The surface this binder covers is formed largely by an N-terminal strand and a long helix packed near it. It belongs to the target, DNA-directed RNA polymerase subunit Rpo11 from Thermoplasmata. The binder is a nanobody, with residues numbered sequentially along the chain. Every structure and binding effect described here is computed, and none is measured.

Target sequence: MEIRKIKSTSNQLELEITGEDETLLNPITRVLLRYDDVEYASIIVDHPTSDKRRLYIRMKKGSSRDPITALEEAIKEARGELEDFREQFQKNKTA

Starting binder: QVQLVESGGGLVQVGGSLRLSCVVSGSTSLLLTMGWYRQAPGKRREMVADILLSGTAYYAGSVKGRFTISRDNAKKTSYLQMNNVKPEDTGVYYCRLDQLGDYWGQGTQVTVSS

Modelled complex:
Amino acid sequence: MEIRKIKSTSNQLELEITGEDETLLNPITRVLLRYDDVEYASIIVDHPTSDKRRLYIRMKKGSSRDPITALEEAIKEARGELEDFREQFQKNKTA
Amino acid sequence: QVQLVESGGGLVQVGGSLRLSCVVSGSTSLLLTMGWYRQAPGKRREMVADILLSGTAYYAGSVKGRFTISRDNAKKTSYLQMNNVKPEDTGVYYCRLDQLGDYWGQGTQVTVSS
């Protein structure tokens, strides 16, 4: 999966993401929207048949985090939630 | 396509030091969180360290104060400096890239001997 910056400022980030489906991106967007310092986050699909998606993040005024740092923390949190689910599933398997 | 290649593994004496490197290759313009995990025989793969693009680092409690993760963004490389190694540090060390999808290297063996 490739990531290209379209726009990057102190409070805005727009990425072009190639080779990722929106199933993996939605949990990350939901985590971002739970943060008190995030004003807006969304996945944008310009062409439904394309393998390209755009991820947009805007931080609130006065946020001390840049949007890339917020994204990286949201990815880590979303993966932690998935790993907790996998562990519970593995505990239910018989050896 | 993105590939991760670890290097720097090998045999190290207890109390010694070793530096692991991971080079990311392939077509990508932005690398997000890089990290190192390890796996001892018969155990689960465990987190050792993560480093954000900003340089903020996180460590497992078992390695805090002994290991240091760093990154060189121009070289697309992460480093794990292992100091004061212990026998429990023995295992296969995997480079990780968390790029809205999860990428792993093939691993490099670290063996701590007395």
């Amino acid at each position: 999966m490739e990531i290209r910056k379209i726009k990057s400022t102190s409070n805005q980030l727009e990425l072009e993401i190639t080779g990722e489906d929106e199933t993996l991106l939605n949990p990350i967007t939901r985590v971002l929207l739970r943060y008190d310092d995030v004003e807006y986050a969304s996945i944008i699909v310009d062409h439904p048949t394309s393998d390209k998606r755009r991820l947009y993040i805007r931080m609130k005024k006065g946020s001390s985090r840049d949007p890339i740092t917020a994204l990286e923390e949201a990815i880590k949190e979303a993966r932690g939630e998935l790993e907790d689910f996998r562990e519970q599933f593995q505990k239910n398997k018989t050896a | 396509q993105v590939q991760l290649v670890e290097s720097g593994g090998g045999l190290v004496q207890v109390g010694g030091s070793l530096r692991l490197s991971c080079v990311v290759s392939g077509s990508t313009s932005l690398l997000l969180t890089m990290g190192w995990y390890r796996q001892a025989p018969g155990k689960r793969r465990e987190m050792v360290a993560d480093i954000l693009l900003s340089g903020t680092a996180y460590y497992a409690g078992s390695v805090k104060g002994r290991f240091t993760i760093s990154r060189d963004n121009a070289k697309k490389t992460s480093y794990l400096q292992m100091n004061n190694v212990k026998p429990e540090d023995t295992g296969v060390y995997y480079c990780r890239l968390d790029q809205l999808g999860d990428y792993w290297g093939q691993g490099t063996q670290v063996t701590v001997s007395s």

At the start, the binder's CDR1 loop lies along the target's strand from E2 to K5 and reaches E72 on the helix. CDR2 meets the helix at I68, E72 and K76, while CDR3 spans from the target's M1 to its R79.

## Round 1: positions 32 and 103

Of the starting design and the variant with L32->S and Y103->R, the better predicted binder is the starting design, by a wide margin. L32 in CDR1 packs against the target's I3 and E72, and Y103 in CDR3 hydrogen-bonds to the backbone of its M1. The variant has no reliable pose. Serine gives up nonpolar bulk and arginine adds a charge, and either could be responsible.

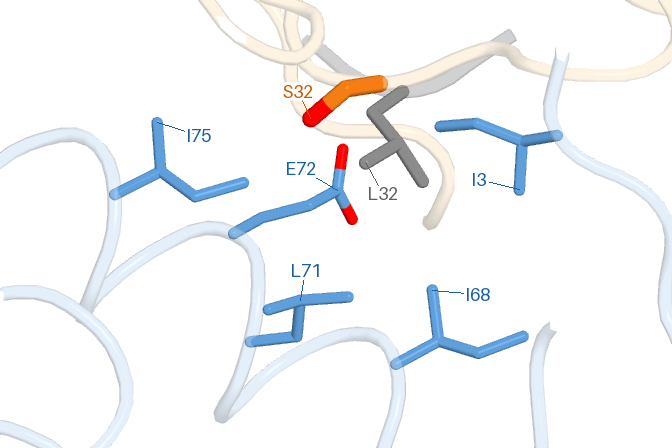
L32->S is overlaid on the earlier pose near the target's I3, L71 and E72, with the old side chain gray, the new one orange and target residues blue. Dashes in these pictures mark polar contacts in a single prediction; some don't hold up in repeat predictions, and the text doesn't count them.

## Round 2: positions 31 and 98

The binder with L31->R and D98->L is predicted to fall far short of the starting design. L31 in CDR1 has no steady target contact, whereas D98 in CDR3 forms a salt bridge with the target's R79. The variant cannot be placed with confidence, and this round alone cannot separate the two changes.

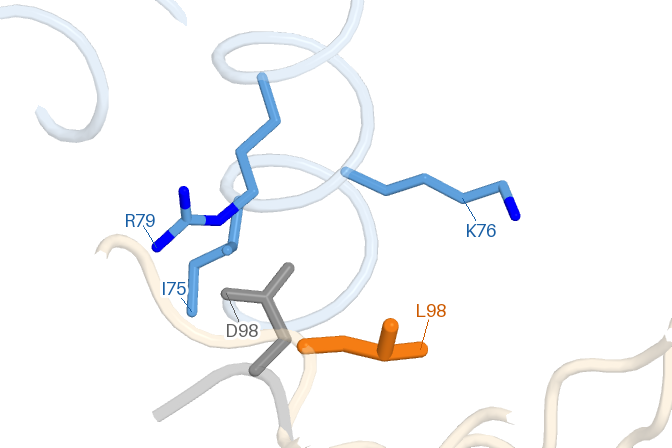
D98->L is overlaid on the earlier pose beside the target's I75, K76 and R79.

## Round 3: position 29

S29->Q probably leaves modelled affinity about where it is. S29 in CDR1 hydrogen-bonds to the backbone of the target's I3. Glutamine pairs with I3 through its own backbone, lies against R4 and bonds to the backbone of K5, while the binder's T28 gains contacts with E2 and I3. These additions bring no evident benefit, and serine stays.

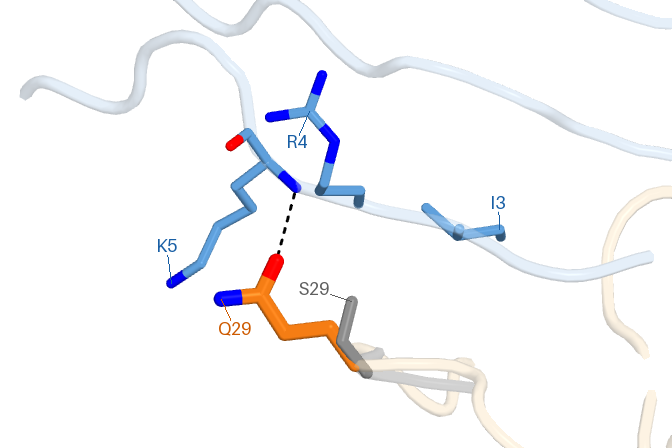
S29->Q is shown with the target's I3, R4 and K5.

## Round 4: position 32

One would expect the L32->T variant to bind far more weakly than the starting design. With this change alone, the leucine's packing on the target's I3 and E72 gives way to an uncertain pose. Threonine is shorter and more polar, and probably cannot fill the space between strand and helix. Losing this leucine could likewise account for round 1.

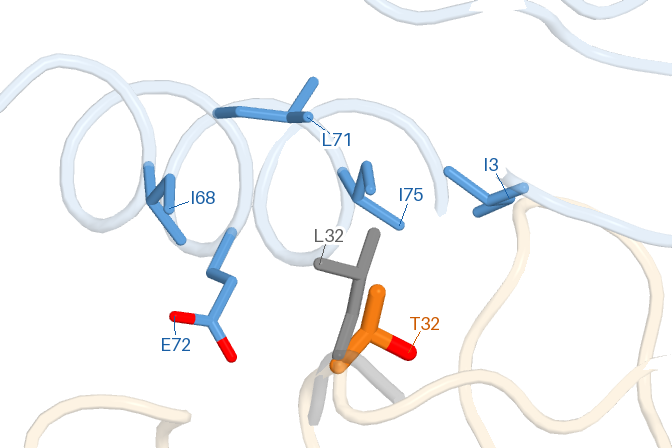
L32->T is overlaid on the earlier pose among the target's I3, I68, L71, E72 and I75.

## Round 5: position 98

Between the starting design and the D98->L variant, the predictions strongly favor the variant. The salt bridge to the target's R79 goes, and leucine packs against I75, K76 and R79. Lysine and arginine have long hydrocarbon stems, and covering these along with I75 is plausibly worth more than an exposed ion pair. Elsewhere, the binder's S29 gains contact with the target's E2, and L100 loses I3.

D98->L is carried forward. The result also points to L31->R as the trouble in round 2, though the contacts do not say why.

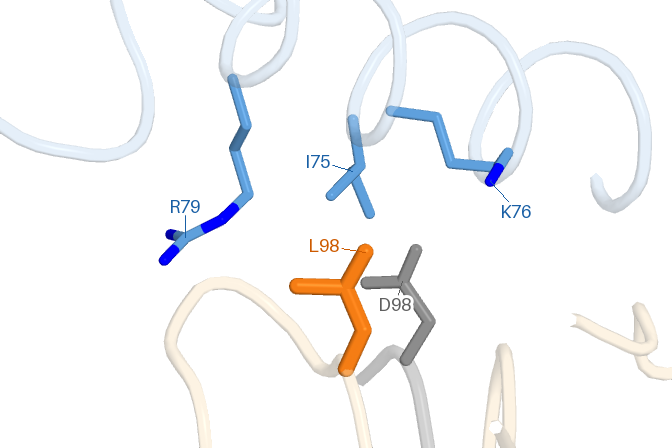
D98->L is shown against the target's I75, K76 and R79.

## Round 6: position 100

The binder with L100->F is predicted to outbind the best design so far. L100 in CDR3 sits in a hydrophobic pocket lined by the target's M1, I17, L25, I28 and I75. Phenylalanine keeps these partners and also reaches I3, L55 and L71, which suggests that the larger ring fills the pocket more completely. The change is kept.

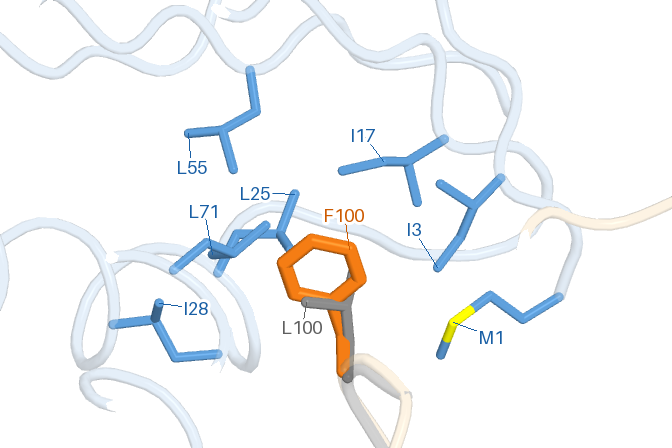
L100->F is shown among the target's M1, I3, I17, L25, I28, L55 and L71.

## Round 7: positions 52 and 53

Together, L52->Y and L53->N probably raise modelled affinity. In CDR2, L52 touches only the target's E72, while tyrosine spreads over T69, E72, E73 and K76. Its ring and hydroxyl seem suited to a helix face that mixes carbon stems with polar tips. N53 retains the leucine's packing on I68 and its backbone hydrogen bond to E72.

CDR1 adjusts too: T28 and S29 add hydrogen bonds to the target's I3 backbone, L30 reaches L15, and S29 stops packing on E2. Both changes are carried forward, and the credit belongs to the pair.

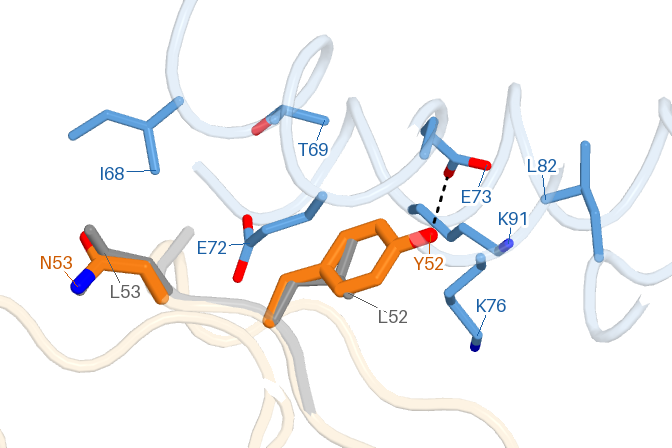
L52->Y and L53->N are shown by the target's I68, T69, E72, E73 and K76, with the old binder laid onto the new pose.

## Round 8: positions 29 and 30

With S29->Q and L30->I, the binder would be expected to hold the target about as tightly as the best design so far. Glutamine again reaches the target's R4 and K5. Isoleucine still packs on I3 and adds I68, but gives up K5, L15 and the leucine's backbone pairing with I3. In CDR3, F100 gains the target's L15, while Q99 and Y103 lose M1. Gains and losses may cancel, and neither change is kept.

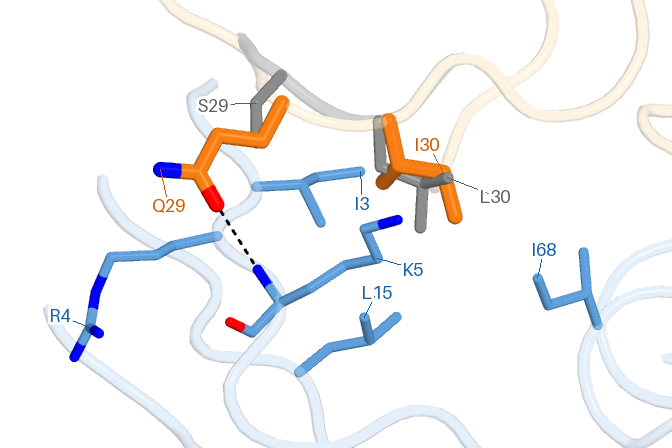
S29->Q and L30->I are shown with the target's I3, R4, K5, L15 and I68.

## Round 9: position 53

Of the best design so far and the N53->Y variant, neither is the clearly better predicted binder. Tyrosine, like asparagine and leucine before it, packs on the target's I68 and bonds to E72 through its backbone, an interaction that needs no particular side chain. The CDR1 contacts gained in round 7 disappear without evident cost. Asparagine stays.

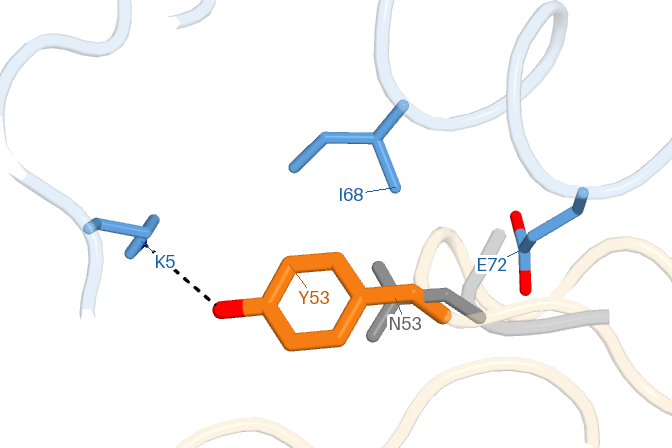
N53->Y is shown near the target's K5, I68 and E72.

## Round 10: position 101

The binder with G101->A roughly matches the best design so far in predicted binding. G101 in CDR3 only grazes the target's M1 and E20, and alanine makes no steady contact. The added methyl group seems neither to help nor to obstruct, so glycine remains.

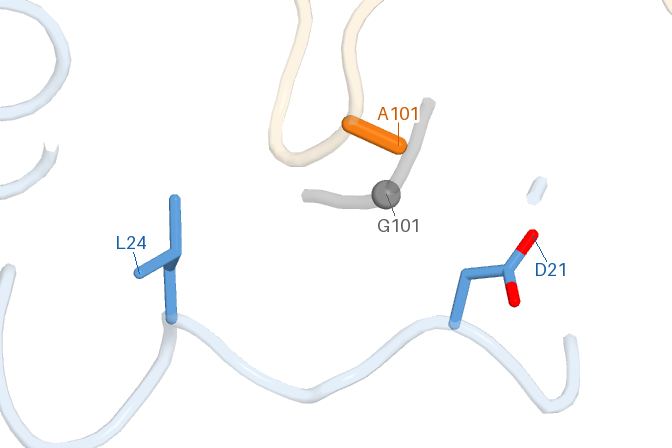
G101->A is shown near the target's D21 and L24.

## Round 11: positions 29 and 32

The combination of S29->R and L32->V probably lowers modelled affinity sharply. S29 hydrogen-bonds to the target's I3 backbone, and L32 now packs on I3, L71 and E72. No dependable pose emerges for the variant. Valine has the short, branched shape of threonine, so a poor fit at 32 is plausible, but arginine may also contribute.

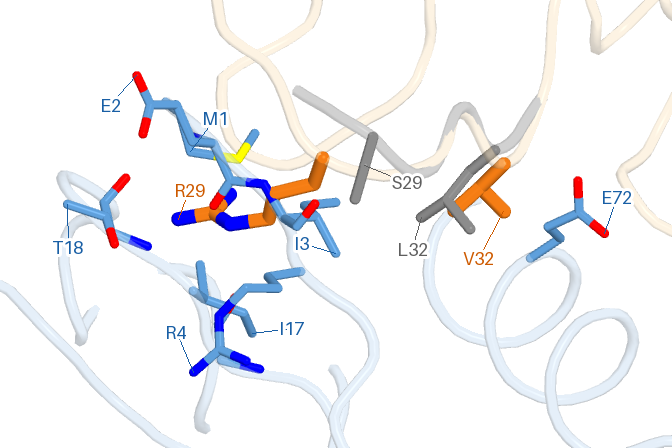
S29->R and L32->V are overlaid on the earlier pose near the target's E2, I3, R4 and E72.

## Round 12: positions 96 and 100

One would expect the variant with R96->D and F100->R to bind much more weakly than the best design so far. R96 in CDR3 lies close to the like charge of the target's R79, but also forms a salt bridge with E81. Aspartate would reverse both relationships. Arginine at 100 would bring a charge into the hydrophobic pocket that phenylalanine fills. That seems the likelier problem, although the pose is uncertain and neither change is tested alone.

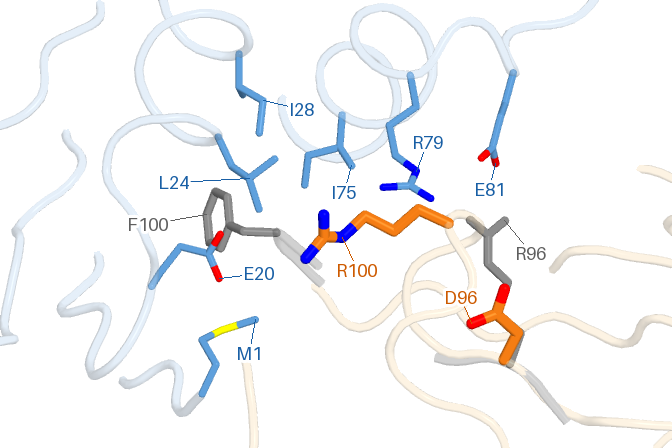
R96->D and F100->R are overlaid on the earlier pose near the target's M1, I28, I75, R79 and E81.

## Round 13: position 59

The predictions give no clear edge to either the Y59->F variant or the best design so far. Y59 in CDR2 has no steady target contact, and phenylalanine merely brushes the target's F89. The hydroxyl appears to matter little this far from the main interface, and tyrosine is retained.

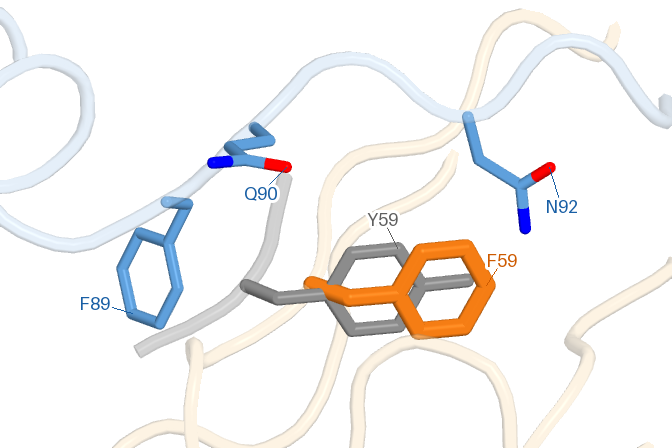
Y59->F is shown near the target's F89, Q90 and N92.

## Round 14: positions 32 and 52

The binder with L32->Y and Y52->L is predicted to do far worse than the best design so far. L32 packs on the target's I3, L71 and E72, and Y52 covers the helix from T69 to K76, but the variant's placement is unresolved. Earlier designs dock with leucine at 52, so suspicion falls mainly on tyrosine at 32, which may be too bulky for the site.

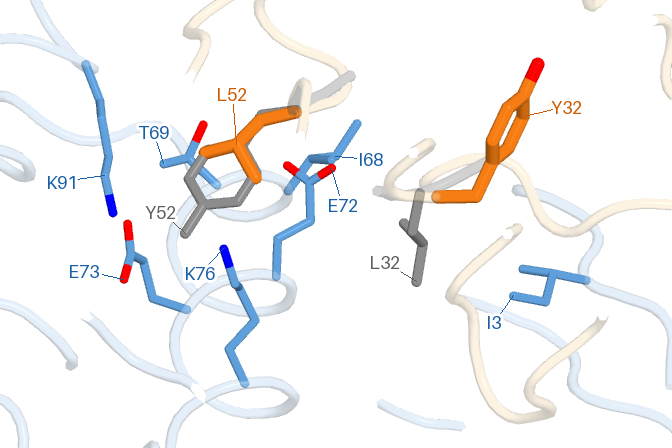
L32->Y and Y52->L are overlaid on the earlier pose near the target's I3, T69, E72, E73 and K76.

## Round 15: position 100

F100->L probably makes little difference to modelled affinity. Leucine keeps the target's M1, I17, E20, L25 and I75, loses I3, I28, L55 and L71, and adds a backbone hydrogen bond to R79. The binder's S29 loses its backbone pairing with I3. The contacts do not explain why undoing round 6 costs so little, and the ring's advantage may be modest or depend on the rest of the design. Phenylalanine stays.

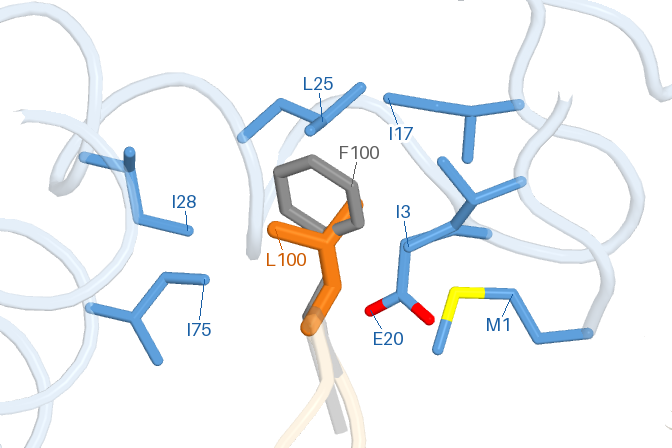
F100->L is shown among the target's M1, I3, I17, E20, L25, I28 and I75.

## Round 16: position 29

The S29->A variant would be expected to bind about as tightly as the best design so far. Alanine trades serine's hydrogen bonds to the target's I3 for packing on E2 and I3. The binder's T28 loses its bond to I3, and L30 loses the target's L15. As with glutamine, this edge of the interface seems to accept another arrangement. Serine is retained.

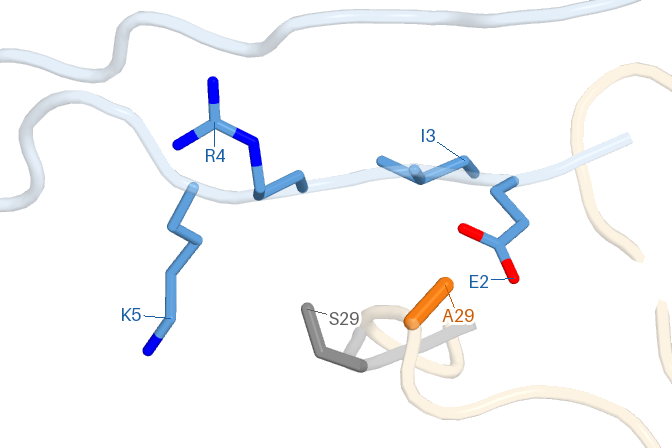
S29->A is shown with the target's E2, I3, R4 and K5.

## The resulting design

The best design overall is the one from round 7, carrying L52->Y, L53->N, D98->L and L100->F. It is predicted to bind far better than the start, with a confidently modelled interface.

Final binder: QVQLVESGGGLVQVGGSLRLSCVVSGSTSLLLTMGWYRQAPGKRREMVADIYNSGTAYYAGSVKGRFTISRDNAKKTSYLQMNNVKPEDTGVYYCRLLQFGDYWGQGTQVTVSS

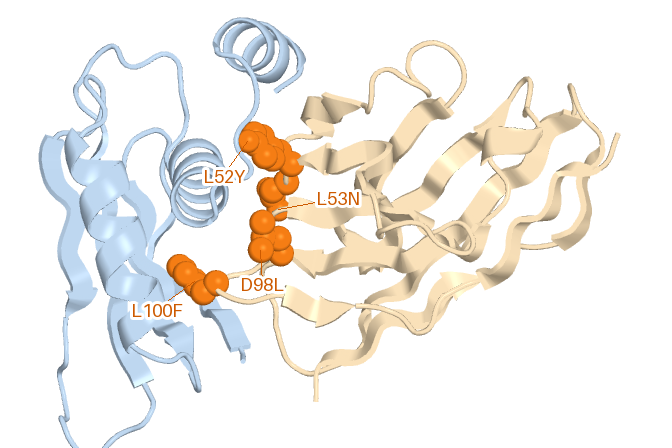
The final complex is shown with the target pale blue, the binder pale orange and the side chains that differ from the start as orange spheres.

## What the target asks of a binder

The predictions favor hydrophobic side chains between the target's strand and helix. Binder position 32 calls for leucine against I3, L71 and E72, since every variant replacing it fares far worse, though only threonine is tested alone. Position 98 does much better with leucine on I75 and R79 than with aspartate. Position 100 suits a large nonpolar residue, with phenylalanine ahead of leucine in one comparison and level in another.

Around this core, the predictions favor tyrosine at 52, across the polar helix face, paired with asparagine at 53. The final model also retains the binder's T33 hydrogen bonds to E72 and its D50 salt bridge to K76, neither of which is tested. Positions 29, 53, 59 and 101 tolerate the single changes tried, and extra contacts there bring no predicted gain. The changes to avoid are replacing L32 and, on the less direct evidence of paired changes, placing arginine at 31 or 100.